# A minibinder against polyamine-modulated factor 1-binding protein 1-like

The target is polyamine-modulated factor 1-binding protein 1-like from Passeridae, possibly a single domain of it. The site runs along two long helices joined by a short turn, and the binder is a 91-residue chain with two helices of its own. Every structure and binding outcome here comes from computation, not experiment.

Target sequence: MAENMKKIQEARDEVTSLSENITEEIDRIKEAQNHTAQKIKELAASIKKLEEDLKKLRQDAAKWKEESSNEISQQLEALLEETKRELQKMGEQQEMRKAMLEQLVTEITNKVNEQMSWLR

Starting binder: KSELIKFLFEQDEKVDKKLDKFLEKFEKFLKKVLKKAEEAEEEDDDEKSKKKKKFYPSAAKIVEKIIEGLNKFKKETKGVKKATKFIADLL

Co-folded model of the target and the binder:
């Protein structure tokens, strides 16, 4: 009787410790996802500033009618716009990733609660 | 569930591939702009060439800044990959 009670308490302690470790790591993952979402916004803002710099450069180039510089300006503008669009898509995917993590957290929490219930 | 984890790994790989593709495009473009800058330096100093000698280095600077930003962002996605692997190891 006393040995069975000791084994049950040791199992409960192990499940509790594992649950605390999982919670800590889940919090770190949420922070990393938020950090990535913020960095996407910062890079998009930087691209917008580079588009403004390019606009000034194009205005100067237009005065001297050099076709090669006009082609370079147009190609760079297209690349910057494509990059901005793909960053927006990555931001949307990051939000979906957050939702999927919340679902996984719920499943792990339920599984841990089940194990704790069985140990009573 | 393993299907959820598999989707997360696939998503991480898609982001890496897109970033590498953009870096390749901008690096190739940078080489083109720098070649134009070298050609402009070899030209006579007339009014048109003076503008080329200013324009192409300025365009190269813009490309260098976006390459720097993309490389920095690529480093940030490594943290998310480590997190996905940690969850996978728990299951």
């Amino acid at each position: 009787m006393a040995e069975n009670m000791k084994k049950i308490q040791e199992a409960r302690d192990e499940v509790t410790s594992l649950s605390e470790n999982i919670t800590e790591e889940i919090d770190r993952i949420k922070e990393a996802q938020n950090h990535t979402a913020q960095k996407i916004k910062e890079l998009a803002a930087s691209i917008k500033k580079l588009e403004e710099d390019l606009k000034k450069l194009r205005q100067d180039a237009a005065k001297w009618k050099e076709e090669s510089s006009n082609e370079i300006s147009q190609q760079l503008e297209a690349l910057l716009e494509e990059t901005k669009r793909e960053l927006q898509k990555m931001g949307e995917q990051q939000e979906m990733r957050k939702a999927m993590l919340e679902q996984l957290v719920t499943e792990i929490t339920n599984k841990v609660n089940e194990q704790m219930s069985w140990l009573r | 569930k393993s299907e959820l984890i598999k989707f997360l790994f696939e998503q991480d790989e898609k982001v890496d591939k897109k970033l590498d593709k953009f870096l390749e495009k901008f690096e190739k473009f940078l080489k083109k702009v720098l070649k134009k800058a070298e050609e402009a330096e070899e030209e006579d100093d007339d009014e048109k060439s003076k503008k080329k000698k200013k324009f192409y280095p300025s365009a190269a600077k813009i490309v260098e800044k976006i390459i720097e930003g993309l490389n920095k962002f690529k480093k940030e996605t490594k943290g998310v990959k480590k997190a996905t692997k940690f969850i996978a190891d728990l299951l």

Each trial changes the parent, the best binder so far.

## The target's turn and the far end of its first helix

Trial 1, variant K36L/F86K, is annotated as preserving predicted affinity, and the parent stays. In the binder's first helix, L36 gives up lysine's hydrogen bond to target S68 and rests against target I72. In the second helix, K86 lies against target E25, as phenylalanine did. A polar contact traded for a nonpolar one may roughly balance.

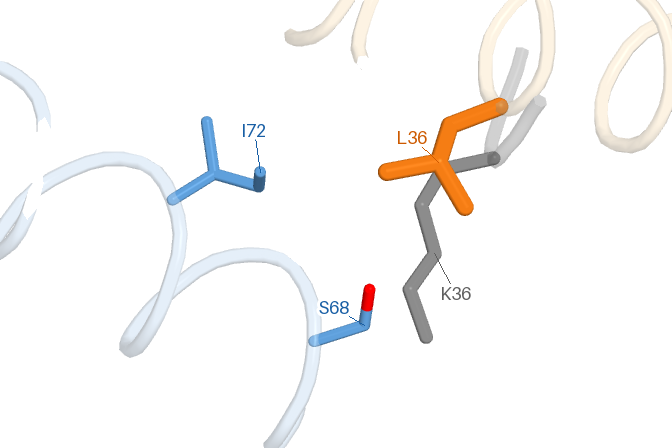
K36L with target S68 and I72; in the close-ups, the old side chain is gray, the new one orange and target residues blue. Throughout, dashed lines are the polar contacts of just the one model drawn; the discussion ignores those that don't recur across predictions.

In trial 2, the binder bearing K21R, A59I and F86K outperforms the parent in predicted binding and replaces it. Binder A59 only grazes target L57, I72 and L76, whereas the larger isoleucine packs against L57 and L76. R21 has no persistent contact, and K86 stays on target E25, near the like charge of target R28. Since F86K was part of a neutral pair, filling the hydrophobic gap at 59 is the likeliest explanation, though it is not tested alone.

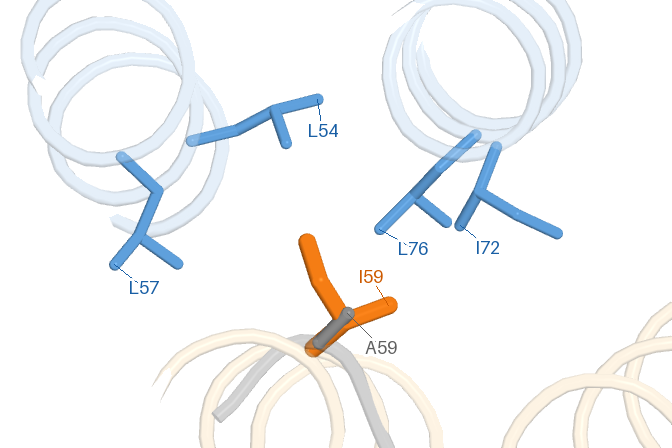
A59I with target L54, L57, I72 and L76.

Carrying V80L and I87L in trial 3, the binder forms a stronger predicted interaction than the parent, and both changes are kept. Near the end of its second helix, L80 extends valine's contact with target A32 to Q33 and R97, bridging the target's helices. Binder L87 keeps target I29 and exchanges I22 for E25 and I26. Leucine's reach and its preference for helices could help at either position.

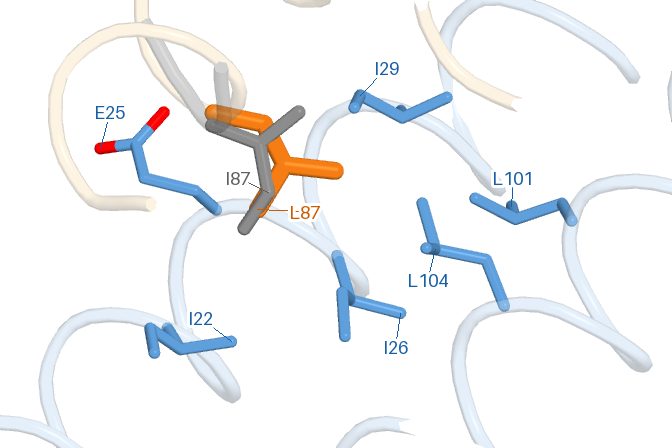
I87L with target I22, E25, I26, I29, L101 and L104.

## The middle of the target's helices

In trial 4, K1Y with F73R is likely very detrimental to predicted binding, and the parent stands. At the binder's N-terminus, tyrosine replaces a lysine that sat near the like charge of target K111, and packs against target L104, E107, I108 and K111. Binder F73 had contacted target T36, I40 and M90; arginine instead hydrogen-bonds to S46 and touches L50, well along the helix. A charge is probably unsuited to the largely nonpolar site it leaves, although Y1 may share responsibility.

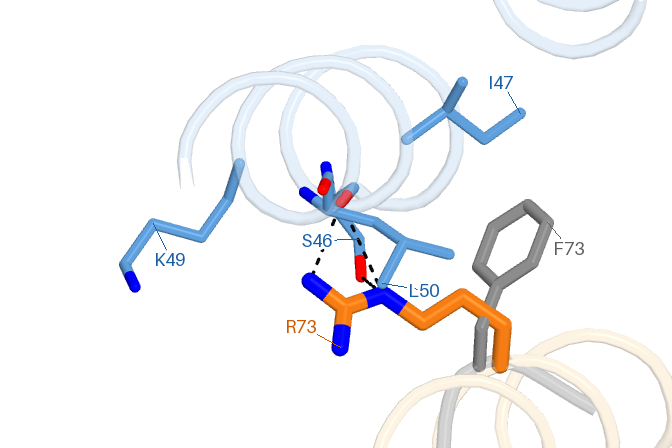
F73R with target S46, I47, K49 and L50, the old binder overlaid on the new pose.

Trial 5, variant F7Y/L8A/E76L, is annotated as affinity-preserving in the prediction and is not adopted. Binder Y7 retains target M96 and M100 and adds R97, which the shortened A8 now hardly reaches. Binder L76 loses glutamate's hydrogen bond to target H35 and its contact with T36, but still lies against H35 and K39. That hydrogen bond appears dispensable, unless another change compensates.

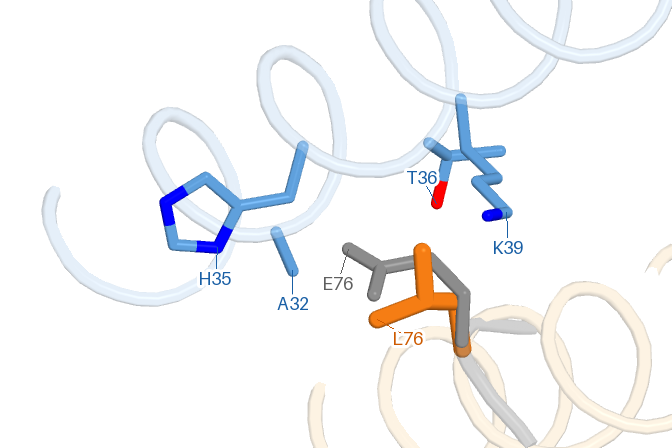
E76L with target A32, H35, T36 and K39.

In trial 6, the binder bearing L19F and L80A is predicted to underperform the parent and is set aside. Binder F19 touches target M90 just as leucine did. Alanine at 80 gives up the packing against target A32, Q33 and R97 and merely brushes A32 and T36. Losing the bridge between the target's helices is the more evident cost.

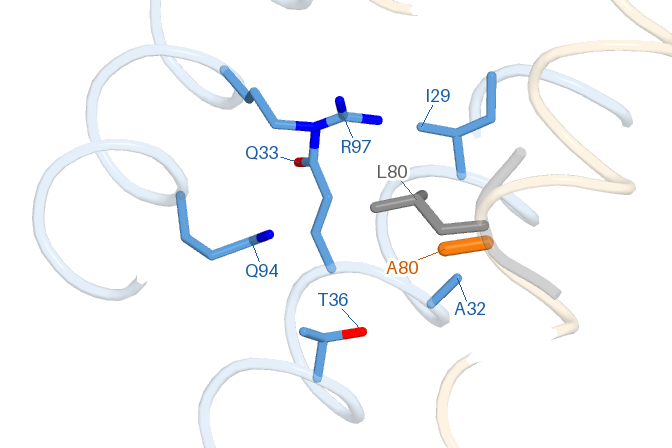
L80A with target I29, A32, Q33, T36, Q94 and R97.

## Aromatic contacts and the groove between the helices

Carrying L4I and F29W in trial 7, the binder forms a much weaker predicted interaction, so the parent remains. Binder I4 keeps target M100 but loses Q103 and L104. Binder W29 holds phenylalanine's contacts with target I72, L76 and L79 and hydrogen-bonds to Q75. However, nearby binder K32 and V33 both lose target I72, and K32 loses its bond to Q75, suggesting that the larger ring displaces its neighbours.

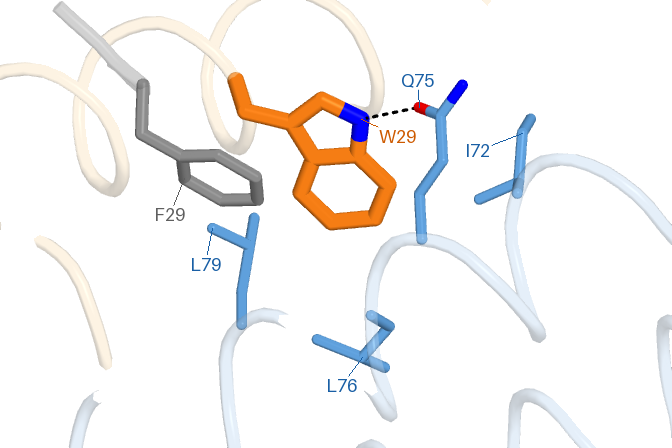
F29W with target I72, Q75, L76 and L79.

In trial 8, the combination of F22E, Y56H and G69Y is expected to be strongly detrimental to binding and is discarded. The variant has no reliably modelled pose, so only the old contacts can be read. Binder F22 lay against target E82, T83 and E86, where glutamate would face like charges. Binder Y56 hydrogen-bonded to target E66, S68 and the S69 backbone, and G69 sat just within reach of target L43. Repulsion, lost bonds and crowding are all possible causes.

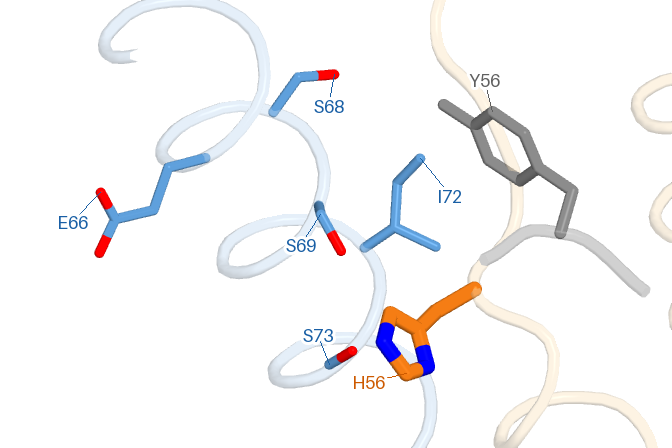
Y56H with target E66, S68, S69, I72 and S73.

Trial 9, variant K1S/E76A, is annotated as enhancing predicted affinity and becomes the parent. Binder S1 removes the positive side chain near target K111 and makes a backbone hydrogen bond to E107. Binder A76 leaves target H35, keeps T36 and K39, and makes a backbone hydrogen bond to T36. Nearby, binder L70 gains target L43 and binder F73 gains target L87. Reduced repulsion and closer seating of the second helix may both contribute.

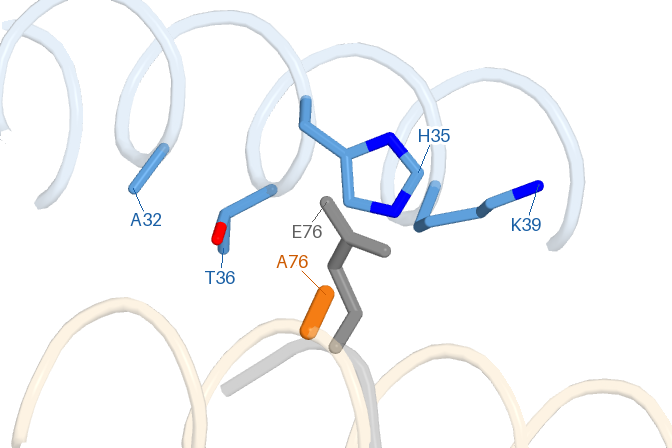
E76A with target A32, H35, T36 and K39.

In trial 10, the binder bearing F29L, K36Q and L87N falls below the parent in predicted binding and is dropped. Binder L29 keeps target Q75 and L76 but no longer reaches I72 or L79. Q36 preserves the hydrogen bond to target S68 while losing I72. Binder N87 bonds to the backbone of target E25 but loses I26. Each change sheds hydrophobic contact, which may explain their joint effect.

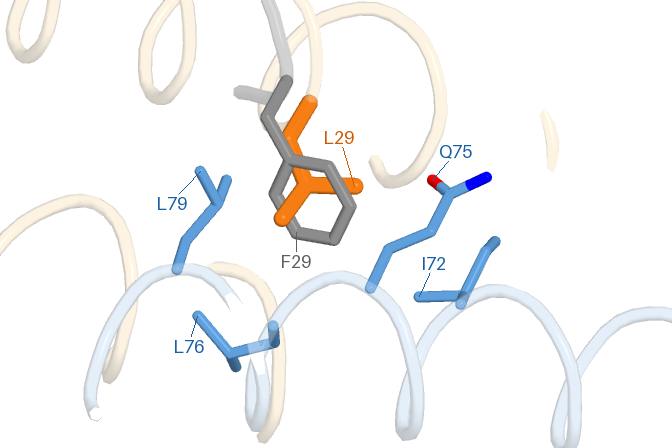
F29L with target I72, Q75, L76 and L79.

Carrying P57K and F73L in trial 11, the binder forms a predicted interaction that roughly matches the parent's, and the parent is retained. Neither residue at binder position 57 contacts the target consistently. L73 keeps target I40 and adds K39, while losing T36, L87 and M90. Set beside the arginine variant, this suggests that nonpolar character matters more here than an aromatic ring.

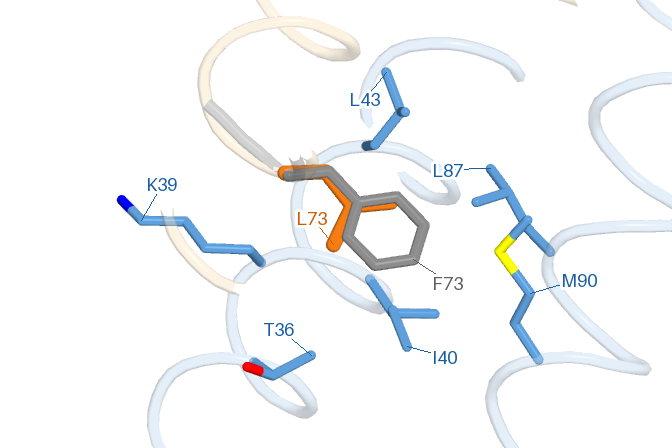
F73L with target T36, K39, I40, L43, L87 and M90.

## The later turns of the binder's second helix

In trial 12, G69I with L87M is likely very detrimental to modelled binding and is not kept. Binder M87 retains target E25, I26 and I29 and adds I22. I69 packs against target L43, which glycine scarcely reached, but binder L70 loses L43 and A76 loses its bond to target T36. Bulk at 69 may hold the helices apart, which would also fit the G69Y variant, though neither change is isolated.

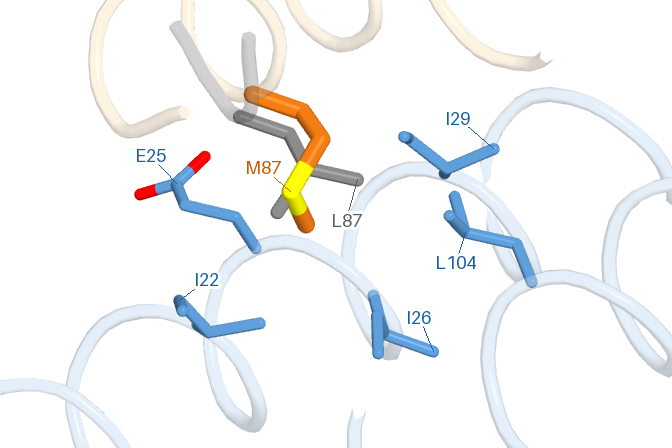
L87M with target I22, E25, I26, I29 and L104.

Trial 13, variant K72W/L80Y, is annotated as sharply lowering predicted affinity, leaving the parent in place. Binder W72, like lysine, only skims target K39. Y80 keeps target A32, Q33 and R97, adds I29 and hydrogen-bonds to R97. These local gains do not explain the outcome. Binder I5, F7 and Y56 each lose a contact elsewhere, so the added bulk may disturb the overall fit.

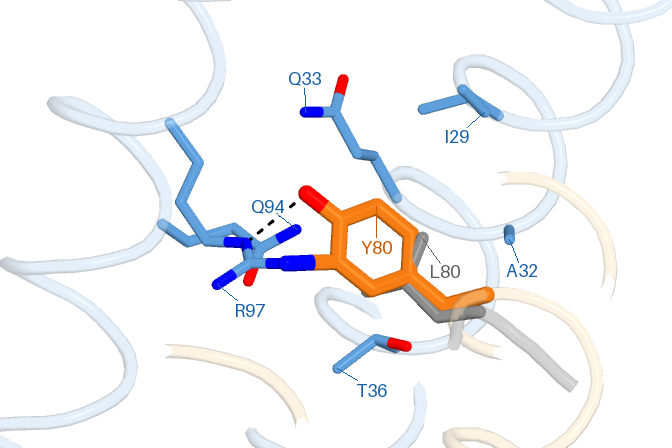
L80Y with target I29, A32, Q33, T36, Q94 and R97.

In trial 14, the binder bearing L8E and L87P underperforms the parent in predicted binding, and neither change is kept. Binder E8 replaces packing against target R97 with a salt bridge and touches M100, while binder T84 loses its hydrogen bond to R97. P87 keeps target E25 and I29 but loses I26. Proline lacks the backbone hydrogen that a helix needs and may distort this end.

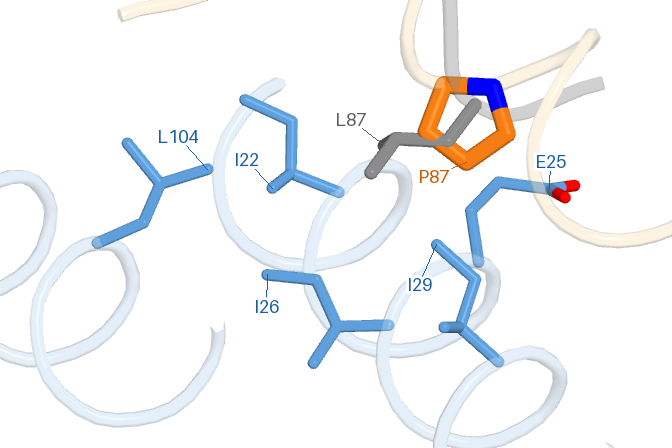
L87P with target I22, E25, I26, I29 and L104.

Carrying L4T, F73L and K74R in trial 15, the binder is predicted to interact about as strongly as the parent, which stays. Binder T4 keeps only target M100, L73 again settles on target K39 and I40, and position 74 remains without a lasting contact. T4 loses the same contacts as I4 did, which points toward F29W as the larger problem in trial 7.

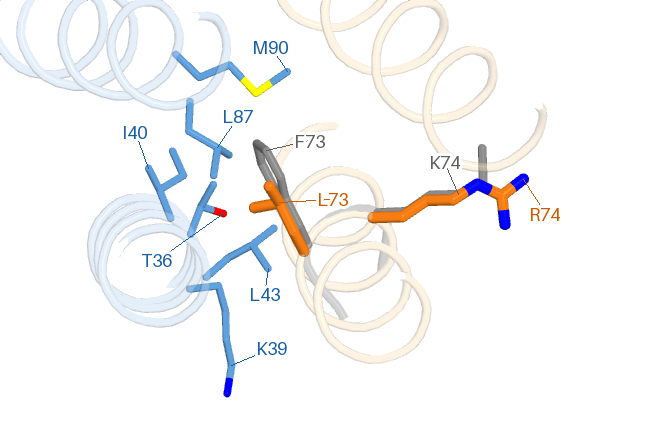
F73L and K74R with target T36, K39, I40, L43, L87 and M90.

In trial 16, K65W with T84I is expected to be highly detrimental to binding and is discarded. Binder K65 had rested on target L50, and binder T84 had hydrogen-bonded to target R97. Neither replacement holds a contact, and the binder shifts position. Isoleucine cannot make threonine's side-chain bond and tryptophan may be too large, but their effects cannot be separated.

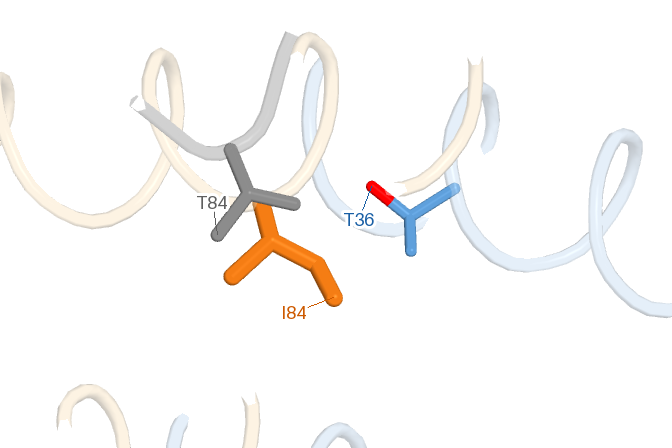
T84I with target T36, the old binder overlaid on the new pose.

## The whole interface

The best design is that of trial 9, carrying K1S, K21R, A59I, E76A, V80L, F86K and I87L. Its predicted binding is far better than that of the starting binder, and its interface is modelled with confidence.

Final binder: SSELIKFLFEQDEKVDKKLDRFLEKFEKFLKKVLKKAEEAEEEDDDEKSKKKKKFYPSIAKIVEKIIEGLNKFKKATKGLKKATKKLADLL

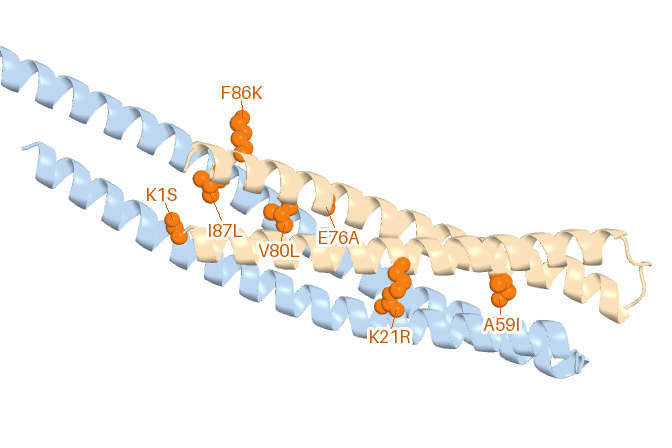
The final complex, with the target pale blue, the binder pale orange and side chains that differ from the start as orange spheres.

The predictions favor a continuous, closely fitted hydrophobic face, with the caveat that every trial combines changes. Near the target's turn, binder F29, F55, I59, I62 and I66 cover a surface built from target L50, L57, I72, L76 and L79. Phenylalanine suits position 29 better than the larger or smaller residues tried. Further along, position 73 takes phenylalanine or leucine against target I40, and leucines at 80 and 87 fit the stretch from target E25 to Q33. Small residues are favored at binder 69 and 76, and serine at 1.

Polar contacts line this face in the final model: binder Y56 at the target's turn, D12 and T84 with target R97, and K18, R21 and K25 with target E82 and E86. The predictions argue against bulk at binder 69, an aromatic ring or alanine at 80, charge at 73, an acid at 22 and proline at 87. They give little reward for a new hydrogen bond or salt bridge when the surrounding packing suffers.